The binder covers a patch of a type VI secretion-associated protein from Hyphomicrobiales where strands and loops meet a helix. The surface mixes greasy side chains, exposed backbone and charged groups, many of them arginines.

Target sequence: MPAEHLTPGFFGKIPATGDFVARRLPRDFVRMWDRLAARHLVRLLELELWPTDRGLRFLLNIAGRGTVAGVAVPSSDRVGRRFPLTASAPCPGAGPDTIADASEWFGQVEETLATVRDDGGNADRLAETLAGLPFPRLPRSTDGTHGKALWLWTRNTPPVEADPEAPQGALDRLFAPVSEAG

Starting binder: MEFDEDAFYRALDEALEGISDDEAIQIFYNLKRRKPPSFEEFKRYVEERSGGIDEELLRELFAEYRLMH

In silico complex, binder last:
């Protein structure tokens, strides 16, 4: 059966629960992502710059582990403390030139996260739904940009390169308020 | 004294007798974001997520948790 190598795990908060949830993710990815989220994504949520219907899609190259692909959506816990809900899966050899072929998968993950967030779902249901998503066959990247650490985009934008230690510029471009016509 | 995340995970893995990575991550991040509880609150939180625990090991884990904060 195809798709076994792209079974997503997840980390973050689901409003129906009181605690962080985590499934099928390595400790080193969670550490890196939690740091990025706490420093840069929670701020977007608190400033109301991250629309609830716009998932943040990413491709992250982790030294020593390879590339992971995923989606984060705005979320919170039961008492309203904001923190994103993120799903990701290993995607070895993938790059920005190859992820267009997976646009349907990114959309399905995004919709799954939003549905669990909005409909009172729990971690077990999220784990089951993510495991059932069709895995796209991603060709290996032929682009010489291999080695860039982070790419970010939304459903309406092409991937933007970012530094995982300083993603602010990319995030500002993706979530900047629409010009109000000065 | 600086907090050592790897030491905390080792203490957690030892105290909870083969806890899964999923469970360890969940415990770690919920504890990281909370004000330090009393030992009794900490014990209750951990025991709800385990099948049992040695109290001596739990106090060692609590010591590592206190260094986190």
């Amino acid at each position: 059966m195809p798709a076994e190598h792209l079974t997503p795990g997840f980390f973050g908060k689901i409003p129906a629960t009181g605690d962080f949830v985590a499934r099928r993710l390595p400790r080193d990815f969670v550490r890196m992502w939690d740091r990025l989220a706490a420093r840069h994504l929670v701020r977007l949520l608190e400033l109301e710059l991250w629309p609830t219907d716009r998932g943040l899609r990413f491709l992250l190259n982790i030294a020593g582990r390879g590339t992971v692909a995923g989606v984060a959506v705005p979320s919170s816990d039961r008492v309203g403390r904001r923190f994103p809900l993120t799903a990701s899966a290993p995607c070895p050899g993938a790059g920005p030139d190859t992820i267009a072929d997976a646009s349907e998968w990114f959309g399905q993950v995004e919709e799954t996260l939003a549905t669990v967030r909005d409909d009172g779902g729990n971690a077990d249901r999220l784990a089951e739904t993510l495991a059932g998503l069709p895995f796209p066959r991603l060709p290996r990247s032929t682009d010489g940009t291999h080695g860039k650490a982070l790419w970010l985009w939304t459903r309406n934008t092409p991937p933007v390169e970012a530094d995982p230690e300083a993603p602010q510029g990319a995030l500002d471009r993706l979530f900047a308020p629409v010009s109000e016509a000065g | 004294m600086e907090f050592d995340e790897d030491a905390f995970y080792r203490a957690l893995d030892e105290a909870l007798e083969g806890i899964s990575d999923d469970e360890a991550i969940q415990i770690f991040y919920n504890l990281k974001r909370r004000k330090p509880p009393s030992f009794e609150e900490f014990k209750r939180y951990v025991e709800e997520r385990s099948g049992g625990i040695d109290e001596e090991l739990l106090r060692e884990l609590f010591a590592e948790y206190r260094l986190m904060h």

All structures here are predictions, and every outcome is computed from them rather than measured. Each round edits the incumbent, the best binder so far, and is compared with it. Residues belong to the binder unless identified as the target's.

## Round 1

What does Glu5Trp/Asp22Val do, in the first and second helices? Predicted binding is far weaker, and the model cannot place the binder reliably. In the incumbent, Glu5 forms a salt bridge with target Arg31, while Asp22 rests against target Arg23 and hydrogen-bonds to the backbone of target Arg24. Both replacements remove a negative charge facing arginines, so either could be responsible.

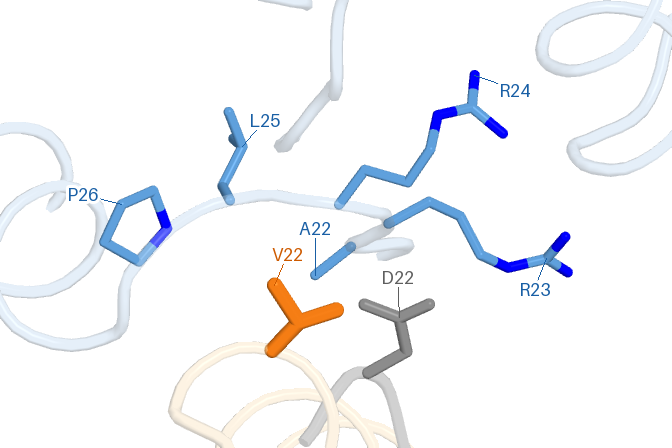
Asp22Val near target Arg23 and Arg24, with the old side chain gray, the new one orange and target residues blue. Dashes in these pictures mark polar contacts in a single prediction; some don't hold up in repeat predictions, and the text doesn't count them.

## Round 2

How does Tyr9Ala, in the first helix, compare? It ranks about level and is not kept. Tyr9 lies against target Arg27, whereas alanine touches target Arg31. Glu5 loses that arginine, but Asp13 pairs with it and Asp6 pairs with target Arg35. This helix seems able to swap partners at little cost.

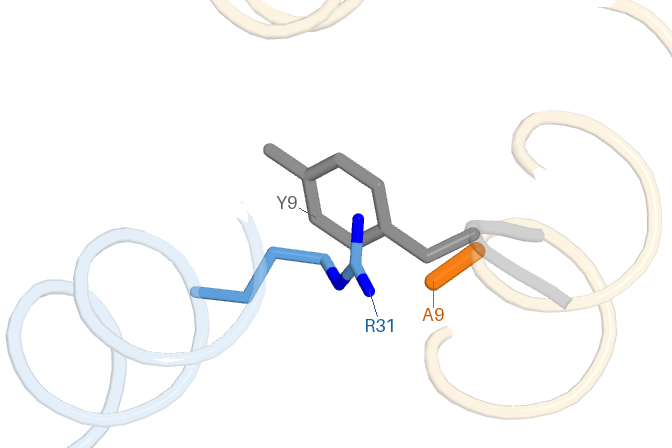
Tyr9Ala beside target Arg31, with the old binder laid onto the new pose.

## Round 3

What follows from Asp21Tyr in the second helix? Predicted binding is essentially unchanged, so the incumbent stays. The aspartate's salt bridge to target Arg27 gives way to a tyrosine that leans on target Pro26 and Arg27 and hydrogen-bonds to the arginine's backbone. These contacts may offset the lost charge pair.

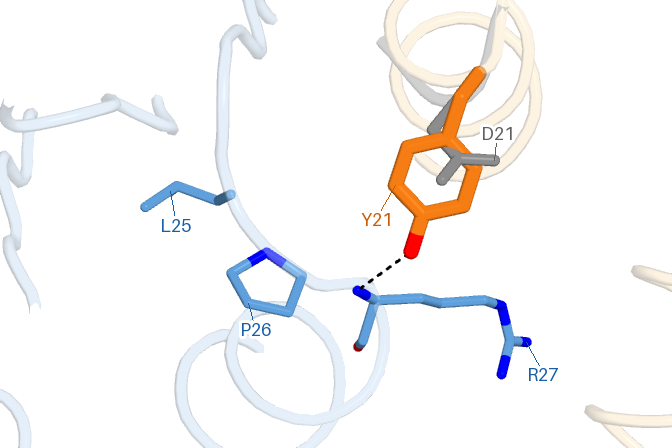
Asp21Tyr with target Leu25, Pro26 and Arg27.

## Round 4

Where does Gln26Leu/Tyr45Phe, in the second and third helices, leave the design? It scores about even and is set aside. Gln26 touches target Phe20 and Val21 and hydrogen-bonds to the backbone of target Ala22. Leucine cannot make that bond, but nestles against target Val21 and Ala22. Neither residue at position 45 contacts the target consistently.

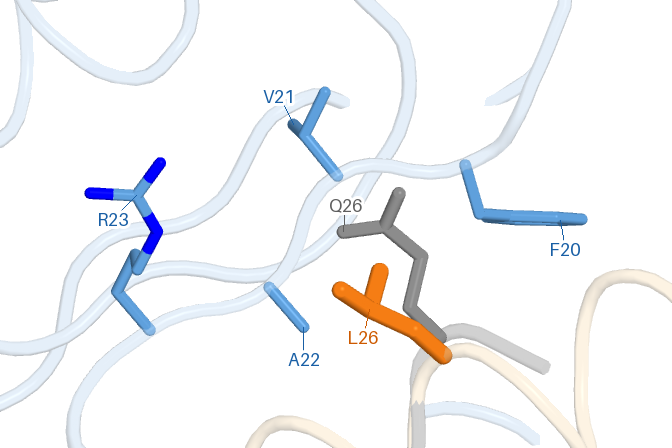
Gln26Leu with target Phe20, Val21 and Ala22.

## Round 5

How does the second helix respond to Asp22Phe/Ile25Leu? The modelled interaction gets much weaker, with no trustworthy pose. Phenylalanine puts a bulky ring where Asp22 meets the target's backbone. Ile25 fits among target Ala22, Arg27 and Val30, and leucine, though equally greasy, branches differently. Either change could spoil the fit.

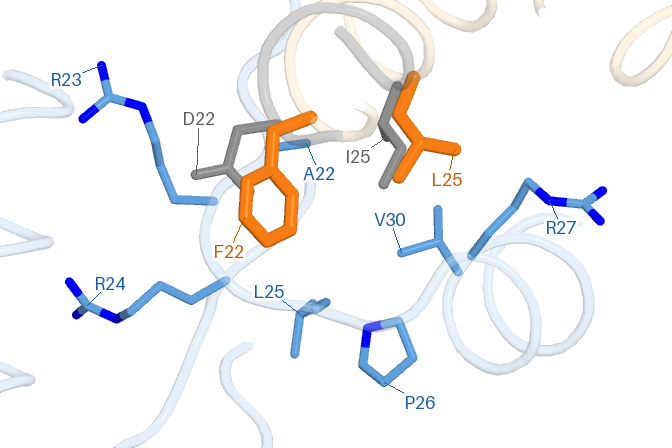
Asp22Phe/Ile25Leu with target Ala22, Arg23, Arg24, Arg27 and Val30.

## Round 6

What about Asp22Thr/Tyr29Met, in the same helix? The variant ranks far worse, and its placement is uncertain. The incumbent's Tyr29 contacts target Phe11, Phe20, Val30 and Asp34, a largely hydrophobic patch that a flexible methionine may cover less well. Threonine also removes the charge at position 22, so the causes cannot be separated.

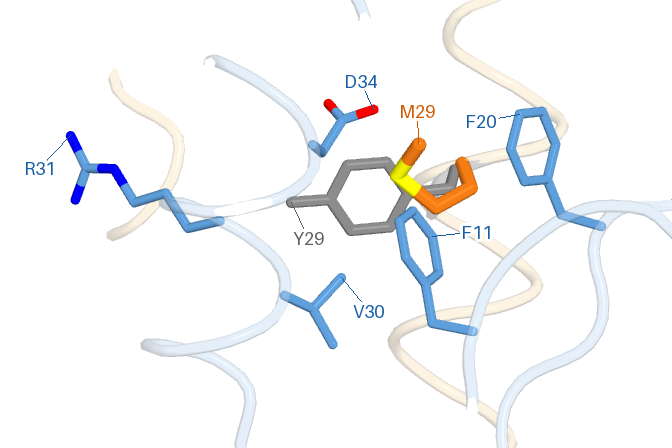
Tyr29Met with target Phe11, Phe20, Val30 and Asp34.

## Round 7

What happens with Glu5Lys/Tyr29Arg, across the first two helices? By the model, this design is much less likely to bind, and no dependable pose emerges. Lysine could repel target Arg31, which Glu5 attracts. Arginine might reach target Asp34, but would bring a charge into the greasy patch under Tyr29.

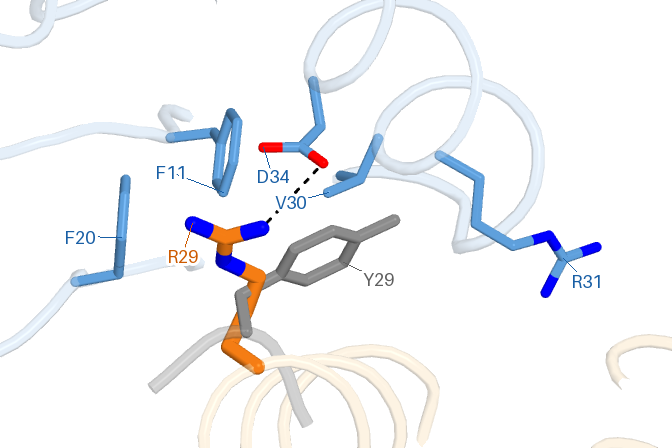
Tyr29Arg with target Phe11, Phe20, Val30 and Asp34.

## Round 8

How does Glu5Asp/Tyr29Phe fare at those same positions? It scores below the incumbent, again without a reliable pose. The acid and the ring both survive, but aspartate has less reach toward target Arg31, and phenylalanine lacks the hydroxyl that may suit the patch's polar edge near target Asp34. Reach, the hydroxyl or both may matter.

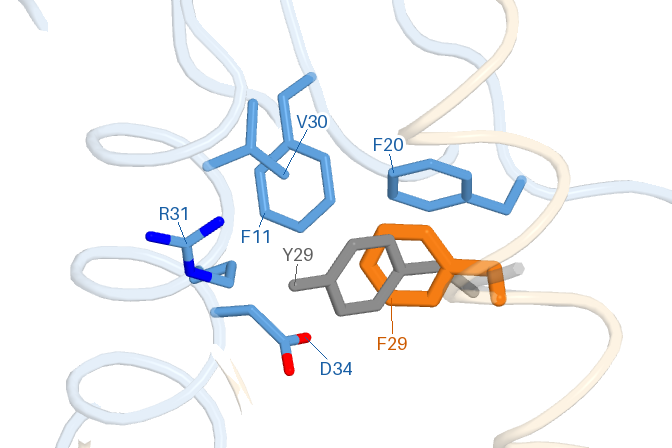
Tyr29Phe with target Phe11, Phe20, Val30 and Asp34.

## Round 9

What is the effect of Asp21Trp/Ile25Ser in the second helix? Predicted binding is much weaker, and the binder's position is unresolved. Tryptophan gives up the salt bridge to target Arg27, while small, polar serine would leave a gap by target Ala22 and Val30. Since position 21 accepts a tyrosine ring, losing Ile25 is the likelier cause, though neither edit is tried alone.

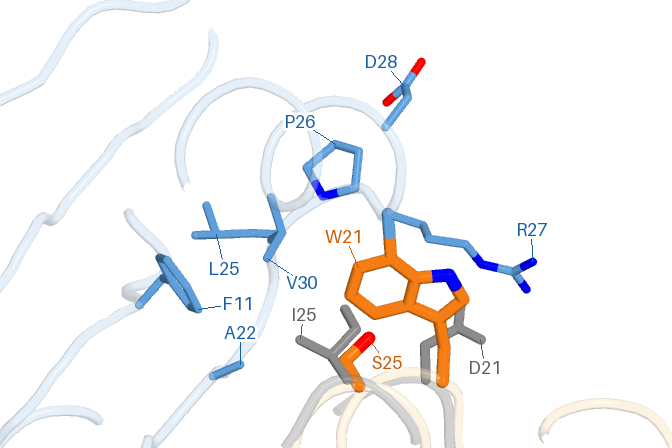
Asp21Trp/Ile25Ser with target Ala22, Pro26, Arg27 and Val30.

## Round 10

What comes of Asn30Ser/Pro36Leu, in the second helix and the loop after it? The modelled interaction gets stronger, and both edits enter the incumbent. Asn30 touches target Asp19 and hydrogen-bonds to the backbone of target Phe20, yet serine makes no consistent contact, nor does either residue at position 36. Elsewhere, Tyr9 and Asp13 take over target Arg31 from Glu5, and Ile19 gains a backbone hydrogen bond with target Arg27. Round 2 shows a similar rearrangement without benefit, so the contacts leave this gain unexplained.

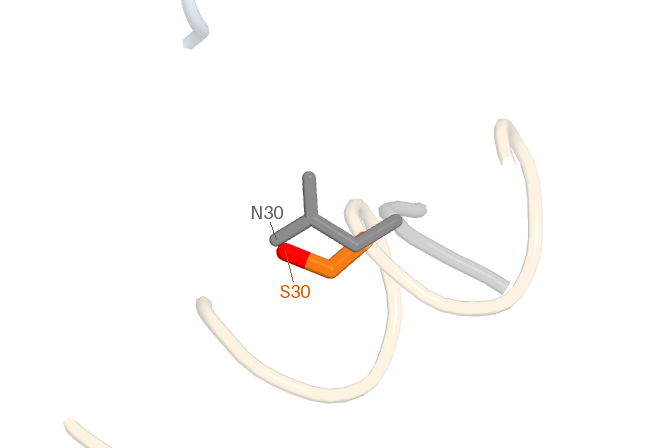
Asn30Ser, with the old binder laid onto the new pose and no target residue close enough to draw.

## Round 11

How do the neighbouring edits Asp21Tyr/Asp22Glu perform? They score far below the incumbent, with no credible pose. Asp21 pairs with target Arg27, and Asp22 bonds to the backbone of target Arg24. Tyrosine at 21 is neutral in the starting design, which casts suspicion on Glu22: it keeps the charge but may be too long for that backbone bond.

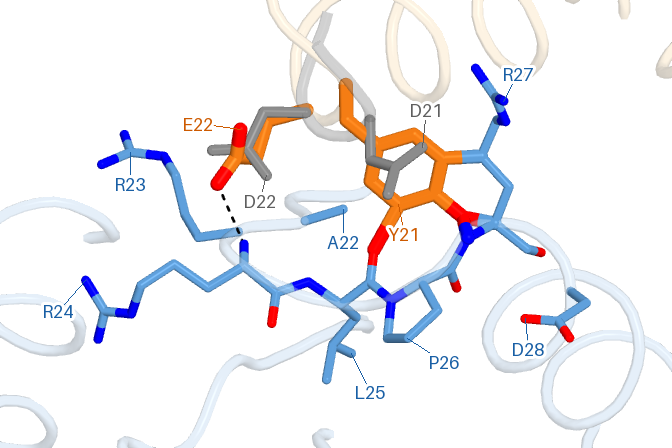
Asp21Tyr/Asp22Glu with target Arg23, Arg24, Pro26 and Arg27.

## Round 12

What does Asp21Glu do on its own? It ranks better and becomes the incumbent. Asp21 contacts target Pro26 and Arg27, but the longer glutamate has no steady partner. The binder shifts: Tyr9 returns to target Arg27, Gln26 regains target Val21 and the backbone of target Ala22, and Asp13 loses its salt bridges. The benefit may come from this reseating.

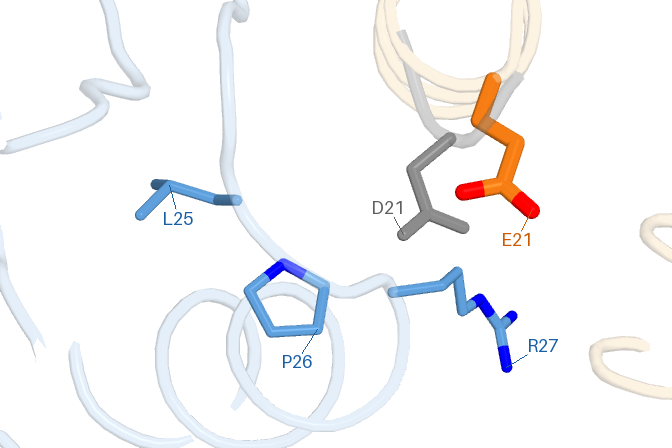
Asp21Glu with target Leu25, Pro26 and Arg27.

## Round 13

Where does Gln26Tyr, midway along the second helix, land? Predicted binding holds about steady, and the edit is not adopted. The ring keeps the glutamine's contacts with target Phe20 and Val21 but drops the backbone hydrogen bond, while Glu21 gains a salt bridge to target Arg27. As in round 4, the bond appears dispensable.

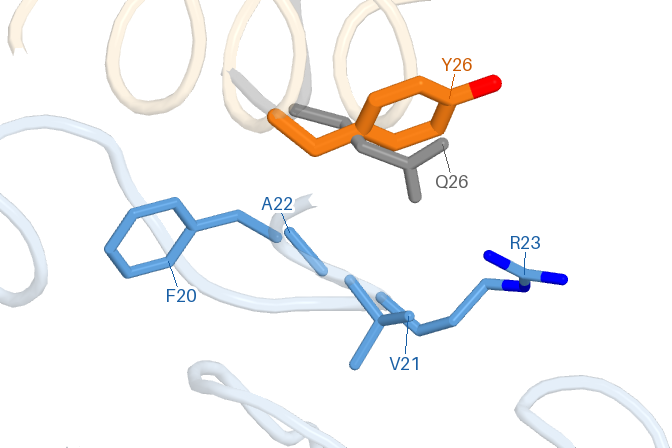
Gln26Tyr with target Phe20, Val21 and Ala22.

## Round 14

What results from Gln26Ala/Arg49Lys, in the second and third helices? The model finds this variant more likely to bind, so both edits carry forward. Alanine keeps only the contact with target Val21, and lysine preserves the arginine's salt bridge to target Asp19. Glu21 engages target Arg27, while Arg34 loses a hydrogen bond to the backbone of target Gly18. Alanine's small size and liking for helices may help, but neither edit can be credited alone.

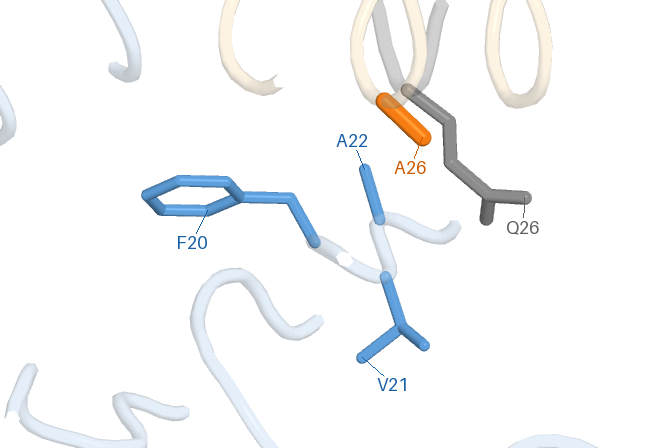
Gln26Ala with target Phe20, Val21 and Ala22.

## Round 15

How does Glu21Ala/Ala26Lys, within the second helix, compare? Predicted binding is far weaker, with no reliable placement, and the incumbent stands. Alanine removes the salt bridge to target Arg27, and lysine sets a positive charge beside target Val21. Position 26 accepts large uncharged residues, so charge seems a likelier problem than size, though the loss at 21 may also contribute.

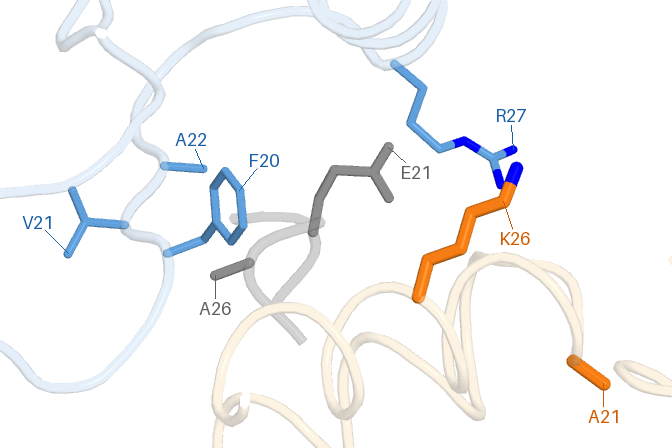
Glu21Ala/Ala26Lys with target Phe20, Val21, Ala22 and Arg27, the variant laid onto the earlier design's pose.

## The resulting design and its interface

The best design comes from round 14 and carries Asp21Glu/Gln26Ala/Asn30Ser/Pro36Leu/Arg49Lys. It ranks far better than the start, with a confidently predicted interface.

Final binder: MEFDEDAFYRALDEALEGISEDEAIAIFYSLKRRKLPSFEEFKRYVEEKSGGIDEELLRELFAEYRLMH

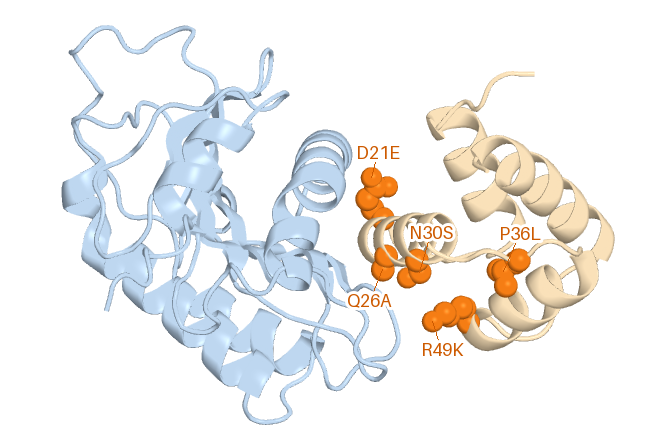
The final complex, with the target pale blue, the binder pale orange and side chains that differ from the start as orange spheres.

The predictions favor a second helix with a hydrophobic centre: Ile25 against target Ala22 and Val30, and Tyr29 over target Phe11 and Phe20. Next to these, they favor a short acid, Asp22, at the backbone of target Arg24. Every variant altering these positions ranks worse, although each also carries another edit.

Around that centre, the model favors complementary charges. Glu5 and Glu21 meet target Arg31 and Arg27, Lys32 and Arg33 meet target Asp34, and Arg34 and Lys49 meet target Asp19. Small side chains suffice at 26 and 30, with Ser30 bonding to the backbone of target Phe20 in the final model, and position 9 can do without its ring.

The predictions argue against reshaping Asp22, Ile25 or Tyr29 and, more tentatively, against positive charge at positions 5 and 26, on a target face already rich in arginine.